Mutating a minibinder against a fumarate hydratase beta region

A tryptophan, bulky and flat, sits on one helix of the target site, with arginines close by in the sequence. The target is the class I fumarate hydratase beta region, also annotated as the L(+)-tartrate dehydratase beta subunit, and the binder is a 72-residue minibinder with three helices. Every structure and outcome here is inferred from computer prediction, and none is measured.

Target sequence: MSKEPIHLQIPLTRKANESLKTGDIVLISGVLFTARDAAHARMKTAIENDEPLPFQPEGQVVYFTGPAPARPGHALGPAGPTTASRMDPYSPLLIERGLKGMVGKGLRSEAVRSSMREHGCVYFGAVEGTAALLADCVKEAEIVAYEDLGAEAVRRLVVEDFPVVVVNDLHGGDLYREGRKRWRRPEDRGEGSAGTVSGDLR

Starting binder: MEYTEKERKLRERLVEKMAKSIRREIEEDESGEYKDITPEEIIELAEFIADQILEKFKKNGNLGLLNSILSQ

Here is the predicted structure of the unmutated complex.
Amino acid sequence: MSKEPIHLQIPLTRKANESLKTGDIVLISGVLFTARDAAHARMKTAIENDEPLPFQPEGQVVYFTGPAPARPGHALGPAGPTTASRMDPYSPLLIERGLKGMVGKGLRSEAVRSSMREHGCVYFGAVEGTAALLADCVKEAEIVAYEDLGAEAVRRLVVEDFPVVVVNDLHGGDLYREGRKRWRRPEDRGEGSAGTVSGDLR
Amino acid sequence: MEYTEKERKLRERLVEKMAKSIRREIEEDESGEYKDITPEEIIELAEFIADQILEKFKKNGNLGLLNSILSQ
């Protein structure tokens, strides 16, 4: 239905997220935090030890990336997405604390998808090969925690019109499953799994 | 949807990048949830995603942004 990209402003809310559907193209603006494997492991430890997190998760969006060094005159170096499933062991901990968005590439486990639906968090995919352009969407960048992790330090970014696609929505939509049923060969579609999975495929 | 020559080239590049990414993610997926997906299905998924992205960028006049994204 959407013929225009959806513009979202962080912080996100459950209500705003409920309007999103798998396949929607979204331009995200506002404050965005980076973290990947090592940073998430530290956040889990902080939670277990009742220690402060690098940021308050409520309404926030985490981008799974470890940026390359910035070039002179740029706030951030190339910052391509990291495989999101590596963060699956950690994501529910942040989601239950109010995280409302995650950006990465690839698949999420059922445990993560269930946690997203329960707490109102959406998973977005970044387009592969967009590292340099995504860095150009970053207006400010600051390390806020775990500086010793180098590229995996937690960074606070200010972004404008950061392009993503909704992979998992709050309605059971899954871009990978929805497309799979639609693009299967006709004989497969007719054998008992016709393209009635997602209301968007009528 | 009908594509111009420039759009078809963009689509082809996008499909290629998406297919490579999808293939790698499925190969690394430990859950086994998607283990039965075939190489043909990976291409078809990449085409589906690419068409959604291309159509939305085309309709909003942002093909230049998309081309810039894909030209790394």

Each step mutates the best binder so far, called the parent sequence, and is judged against it. Only a predicted improvement replaces the parent.

Under methionine in place of Phe48, the predicted interface becomes neither stronger nor weaker. The phenylalanine, in the binder's second helix, lies against target Leu175, Gly179, Arg182 and Trp183, whereas methionine meets Glu178 in a shifted pose. A flexible hydrophobic side chain apparently serves about as well here.

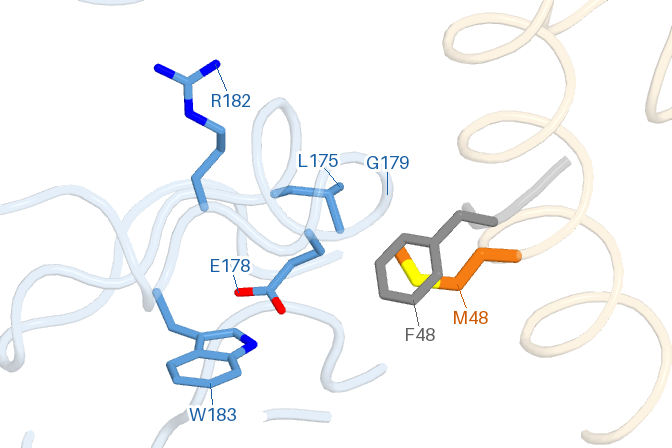
Methionine in place of Phe48 near target Leu175, Glu178 and Trp183, with the old side chain gray, the new one orange and target residues blue. Dashes in these pictures mark polar contacts in a single prediction; the text goes by what most predictions agree on, which may be fewer bonds.

Consider proline in place of Glu44, which greatly improves predicted binding and is carried forward. Both residues rest against target Trp183 from the second helix, but proline offers an uncharged ring and restricts the backbone. The pose shifts, and binder Glu28 and Asp29 gain hydrogen bonds to target Thr83 and Ser85, while a few packing contacts disappear. The benefit may come partly from reseating the whole binder.

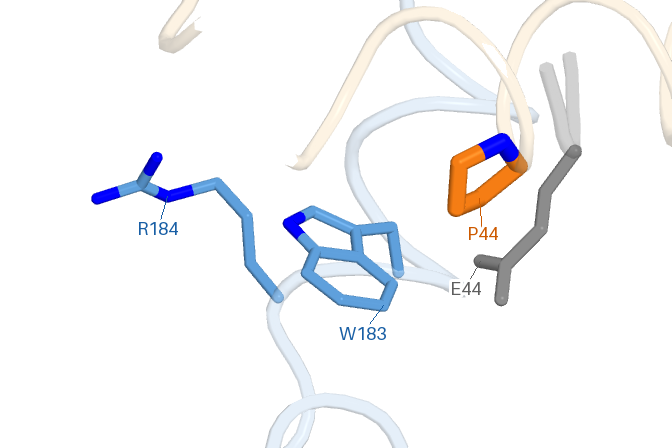
Proline in place of Glu44, with target Trp183 and Arg184.

The next variant has glutamine in place of Glu41 and is predicted to be a much weaker binder. The glutamate, in the second helix, forms salt bridges with target Arg180 and Arg184 and touches Trp183. With glutamine, the model cannot place the binder reliably. The two side chains are similar in shape, which points to the lost charge.

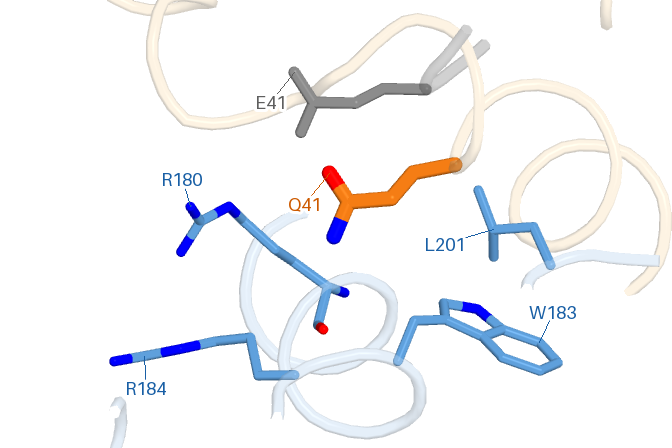
Glutamine in place of Glu41, with target Arg180, Trp183 and Arg184.

Leucine in place of Tyr34 is a probable impairment, and a large one. This loop tyrosine both leans on target Leu107 and hydrogen-bonds to its backbone. Leucine keeps only the nonpolar contact, and binder Asp29 loses its bond to target Ser85. New salt bridges elsewhere do not appear to compensate.

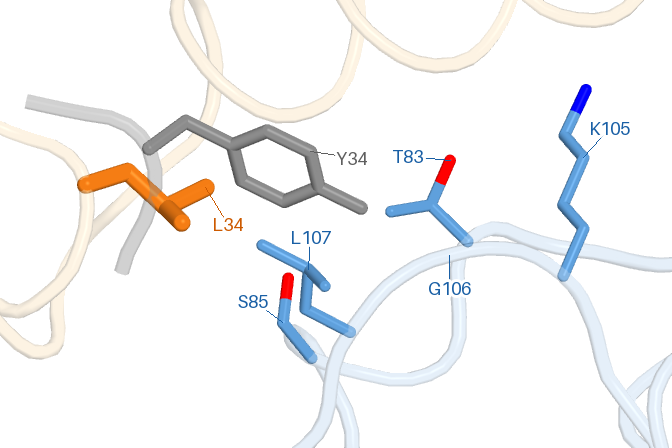
Leucine in place of Tyr34, with target Gly106 and Leu107.

Carrying serine in place of Asn60 and phenylalanine in place of Ile69, the binder is severely impaired in predicted binding. Position 60, in the second helix, only grazes the target either way. Ile69, in the third, nestles against target Val127, Leu133 and Pro163, of which phenylalanine keeps just Pro163. The ring may fit this hydrophobic patch poorly, though the serine could share the blame.

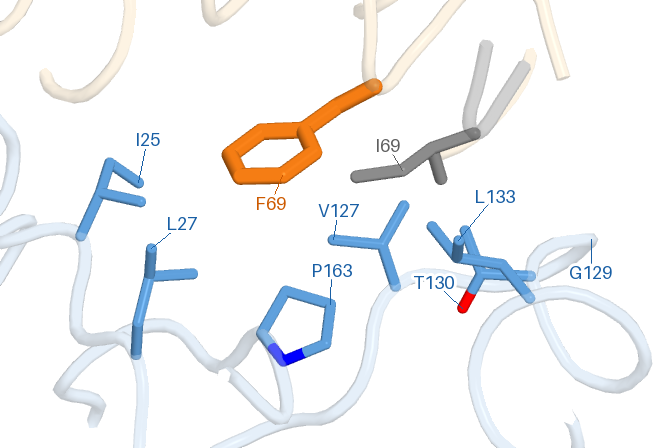
Phenylalanine in place of Ile69, with target Val127, Leu133 and Pro163.

Under valine in place of Ile22 and isoleucine in place of Glu40, the modelled interface becomes far weaker. Ile22, in the first helix, merely brushes target Tyr176, as Glu40 in the second does Trp183. The variant has no dependable placement, and such faint contacts do not explain why.

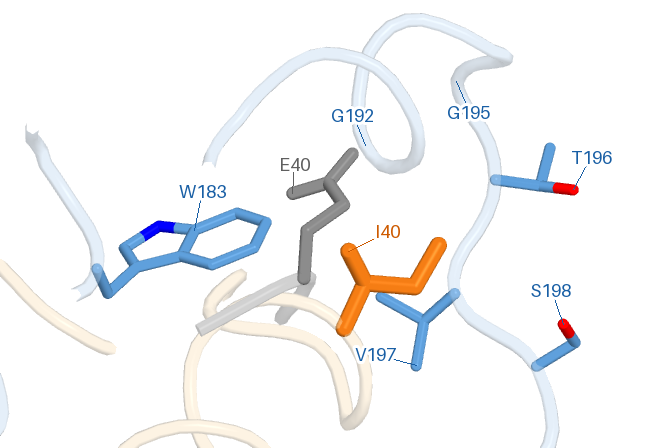
Isoleucine in place of Glu40, laid onto the earlier design's pose, with target Trp183 and Val197.

Consider asparagine in place of Glu25 with histidine in place of Asp29, which sharply worsens predicted binding. From the first helix, Glu25 lies along target Thr83, Lys105 and Gly106 and hydrogen-bonds to Tyr176. The shorter asparagine reaches only Thr83, with a hydrogen bond of its own. In the following loop, histidine loses the aspartate's bond to target Ser85. Either loss could matter.

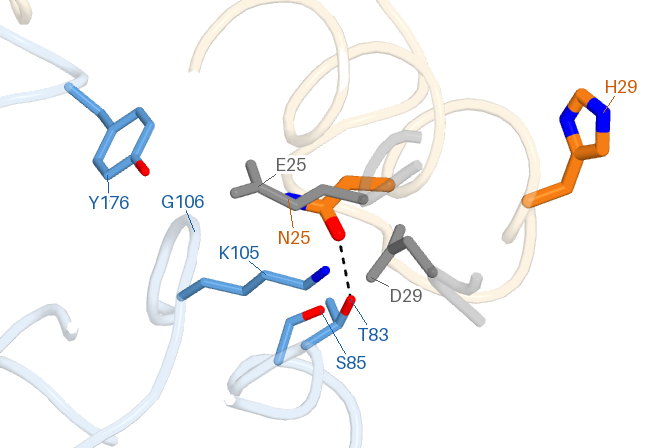
Asparagine in place of Glu25 and histidine in place of Asp29, with target Thr83, Ser85 and Tyr176.

A variant with lysine in place of Glu47 and glutamate in place of Lys59 is predicted to be the stronger binder, and becomes the parent sequence. Both positions lie in the second helix. Position 47 hardly meets the target before or after, while position 59 goes from skimming target Ser2 to a backbone-to-backbone hydrogen bond with Lys3. That bond needs no particular side chain, so the contacts do not show which charge reversal helps.

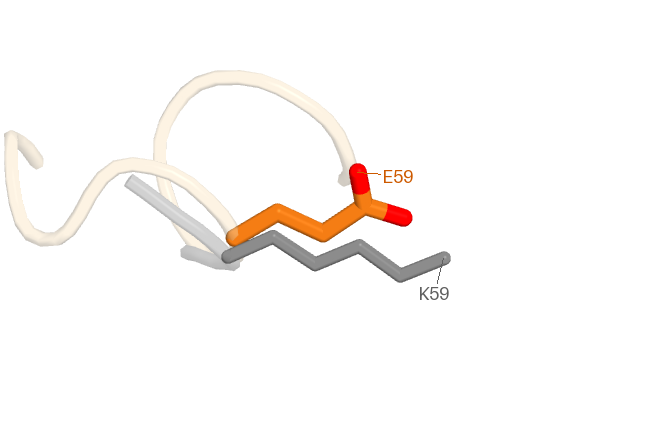
Glutamate in place of Lys59, with no target residue near enough to draw.

Isoleucine in place of Phe57, together with alanine in place of Ile69, is a probable large impairment. The pose shifts, and position 57, in the second helix, trades target Ile25 for Leu133. Alanine is too small to cover Val127, Leu133 and Pro163 on the target as Ile69 does. Both replacements of Ile69 thus shed hydrophobic contacts, although neither is tested alone.

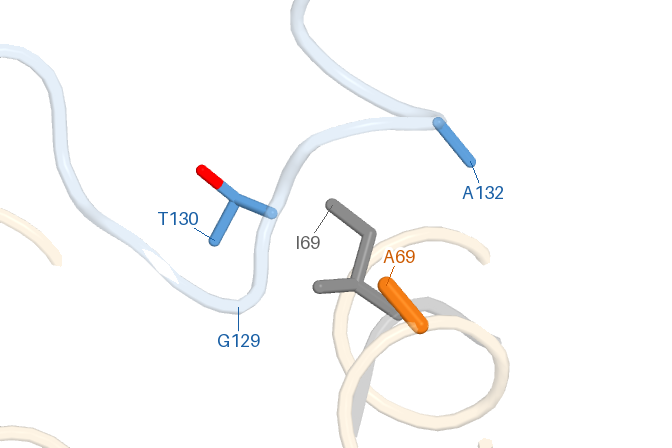
Alanine in place of Ile69, the old binder laid onto the new pose, with target Gly129, Thr130 and Ala132.

Carrying lysine in place of Leu45 and tyrosine in place of Phe48, the binder is greatly impaired in predicted binding. These second-helix residues cover the target helix, Leu45 at Tyr176, Gly179 and Arg180, and Phe48 at Glu178, Gly179 and Arg182. The variant's position on the target is uncertain. A positive charge beside target Arg180 is a plausible cause, but the pair is not separated.

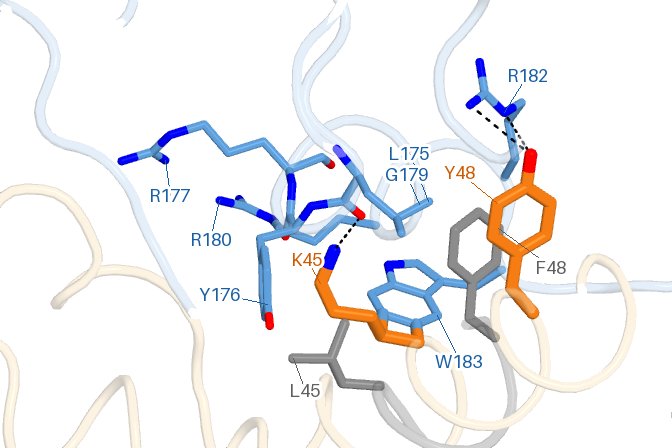
Lysine in place of Leu45 and tyrosine in place of Phe48, with target Tyr176, Gly179, Arg180 and Arg182.

Under glutamine in place of Glu41, now tried in the updated parent sequence, the predicted interface becomes weaker. The salt bridge to target Arg180 disappears, as does a backbone hydrogen bond from binder Asp36 to that arginine. Glutamine only skims target Trp183 and Arg184, again suggesting that the charge matters.

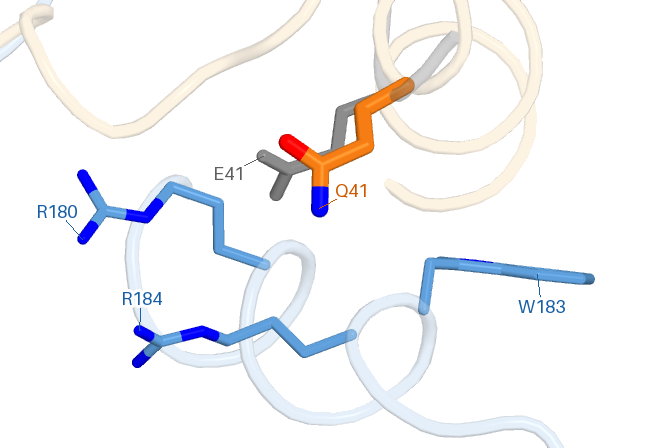
Glutamine in place of Glu41, with target Arg180, Trp183 and Arg184.

Consider lysine in place of Tyr34 with leucine in place of Asn60, which worsens predicted binding drastically. In the parent, Tyr34 holds target Leu107 and Asn60 touches Pro5, but the variant cannot be positioned with confidence. Losing the tyrosine is a reasonable suspect, given the earlier result at 34, though the leucine may contribute.

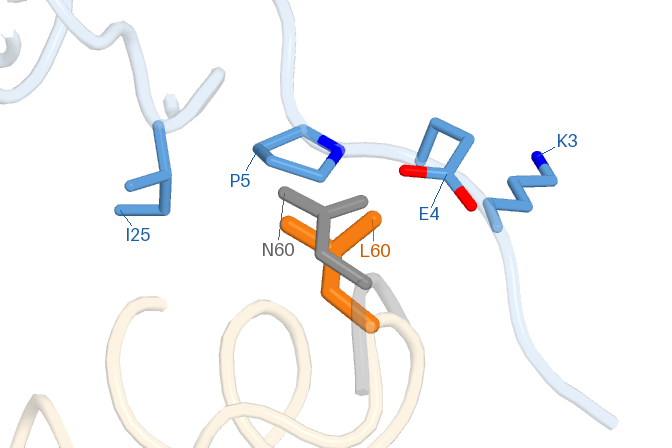
Leucine in place of Asn60, with target Lys3, Glu4, Pro5 and Ile25.

The variant with isoleucine in place of Asn60 is predicted to be the stronger binder and is carried forward. Where asparagine meets only target Pro5, isoleucine lies against Lys3, Glu4, Pro5 and Ile25. Its branched hydrocarbon probably fills this corner better. The earlier leucine came with a second mutation, so it cannot tell us whether the exact shape matters.

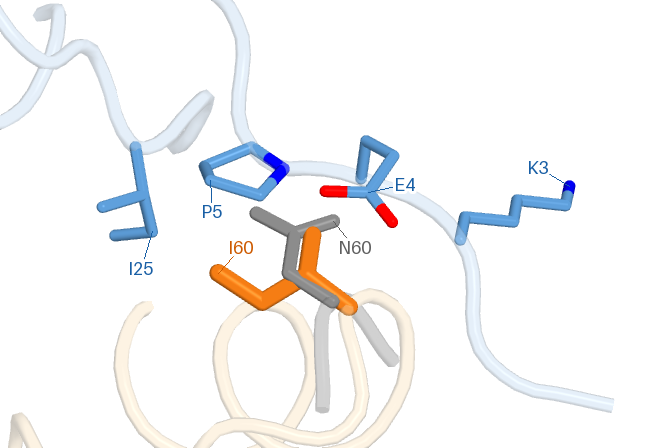
Isoleucine in place of Asn60, with target Lys3, Glu4, Pro5 and Ile25.

Glutamine in place of Glu41, combined with methionine in place of Ile53, is a probable impairment of large size. Glutamine stays against target Trp183 but again gives up the Arg180 salt bridge. Position 53, in the second helix, moves from target Val165 to Val127. Since glutamine alone already lowers the prediction, methionine's share is unclear.

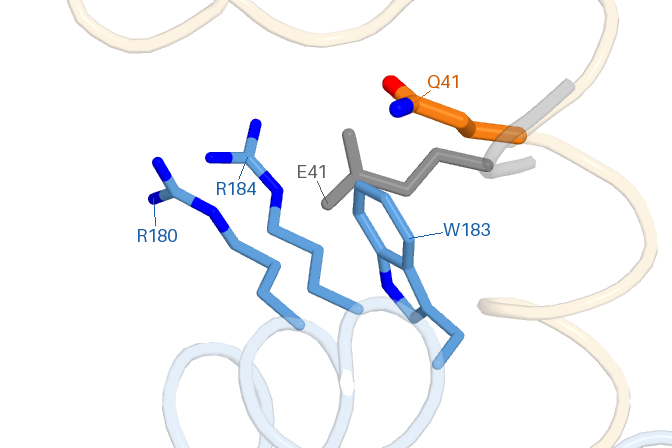
Glutamine in place of Glu41, with target Arg180, Trp183 and Arg184.

Carrying tyrosines in place of Phe48 and Phe57, the binder is improved in predicted binding, and both enter the parent sequence. Tyr48 keeps target Glu178, Gly179 and Arg182, and Tyr57 keeps Ile25. Hydroxyls might suit partly exposed rings, but the unchanged contacts neither explain the gain nor assign it. The result does make Lys45 the likelier cause of the earlier loss alongside Tyr48.

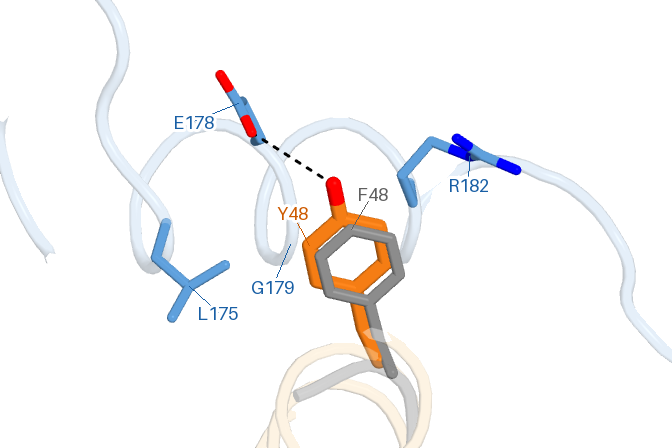
Tyrosine in place of Phe48, with target Glu178, Gly179 and Arg182.

Under serine in place of Glu2, the predicted interface stays about as strong, and the parent sequence stands. Neither residue, in the binder's opening loop, makes a lasting contact with the target, so little change is to be expected.

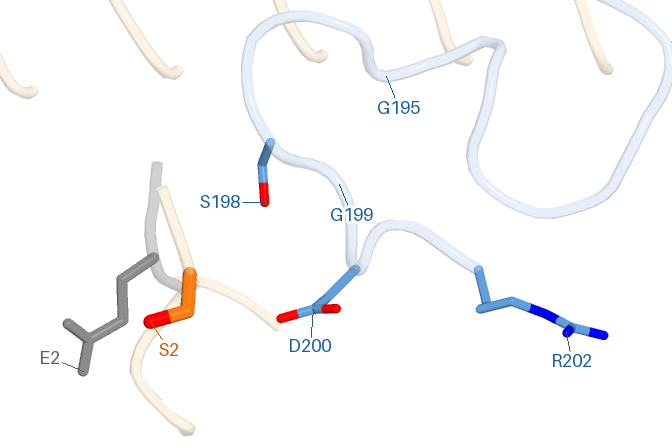
Serine in place of Glu2, with target Ser198, Asp200 and Arg202.

Consider asparagine in place of Lys56, which leaves predicted binding about the same and is not kept. Both lie against target Gly23 and Ile25 from the second helix. The lysine's salt bridge with target Asp24 gives way to a hydrogen bond with the Gly23 backbone, and binder Glu59 gains a salt bridge with target Lys3. These exchanges may roughly cancel.

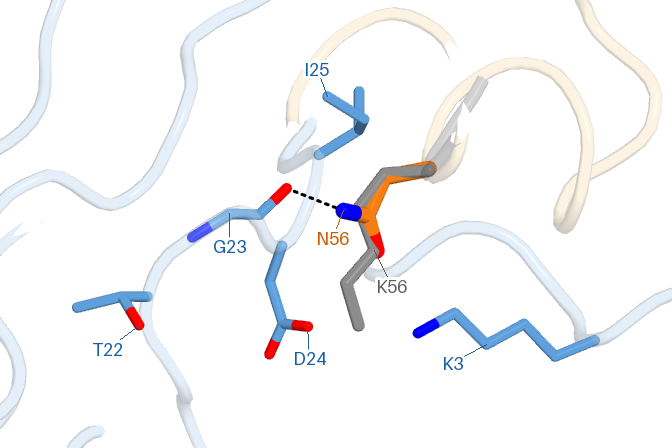
Asparagine in place of Lys56, with target Gly23, Asp24 and Ile25.

The best design overall carries Pro44, Lys47, Tyr48, Tyr57, Glu59 and Ile60. It is predicted to bind far better than the starting binder, and its interface is modelled with confidence.

Final binder: MEYTEKERKLRERLVEKMAKSIRREIEEDESGEYKDITPEEIIPLAKYIADQILEKYKEIGNLGLLNSILSQ

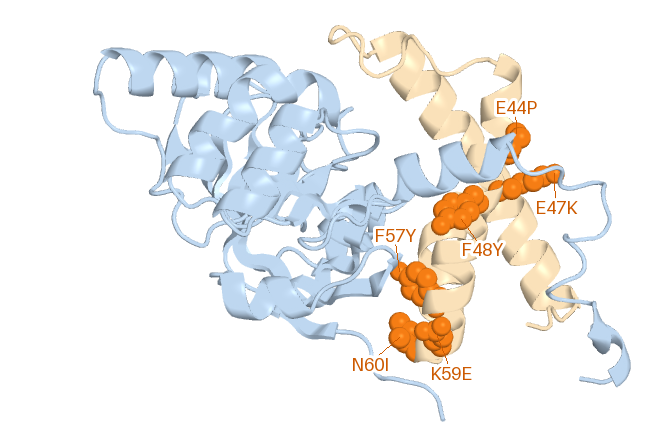
The whole final complex, with the target pale blue, the binder pale orange and the side chains that differ from the start as orange spheres.

The predictions favor a binder that covers the target's Trp183 helix, with a negative charge at binder position 41 for target Arg180, proline at 44 against Trp183 and, less certainly, leucine at 45. They favor tyrosine at 34, which both touches and hydrogen-bonds to target Leu107, and isoleucine at 60 against target Pro5 and Ile25. Evidence from paired mutations also supports Glu25 and Asp29 for hydrogen bonds, tyrosines at 48 and 57, the Lys47 and Glu59 pair, and a medium-sized hydrophobic residue at 69 for target Val127, Leu133 and Pro163.

Positions 2 and 56 look more forgiving. The predictions argue most clearly against neutralizing Glu41 or giving up Tyr34, and more tentatively against a positive charge at 45 or a much larger or smaller side chain at 69.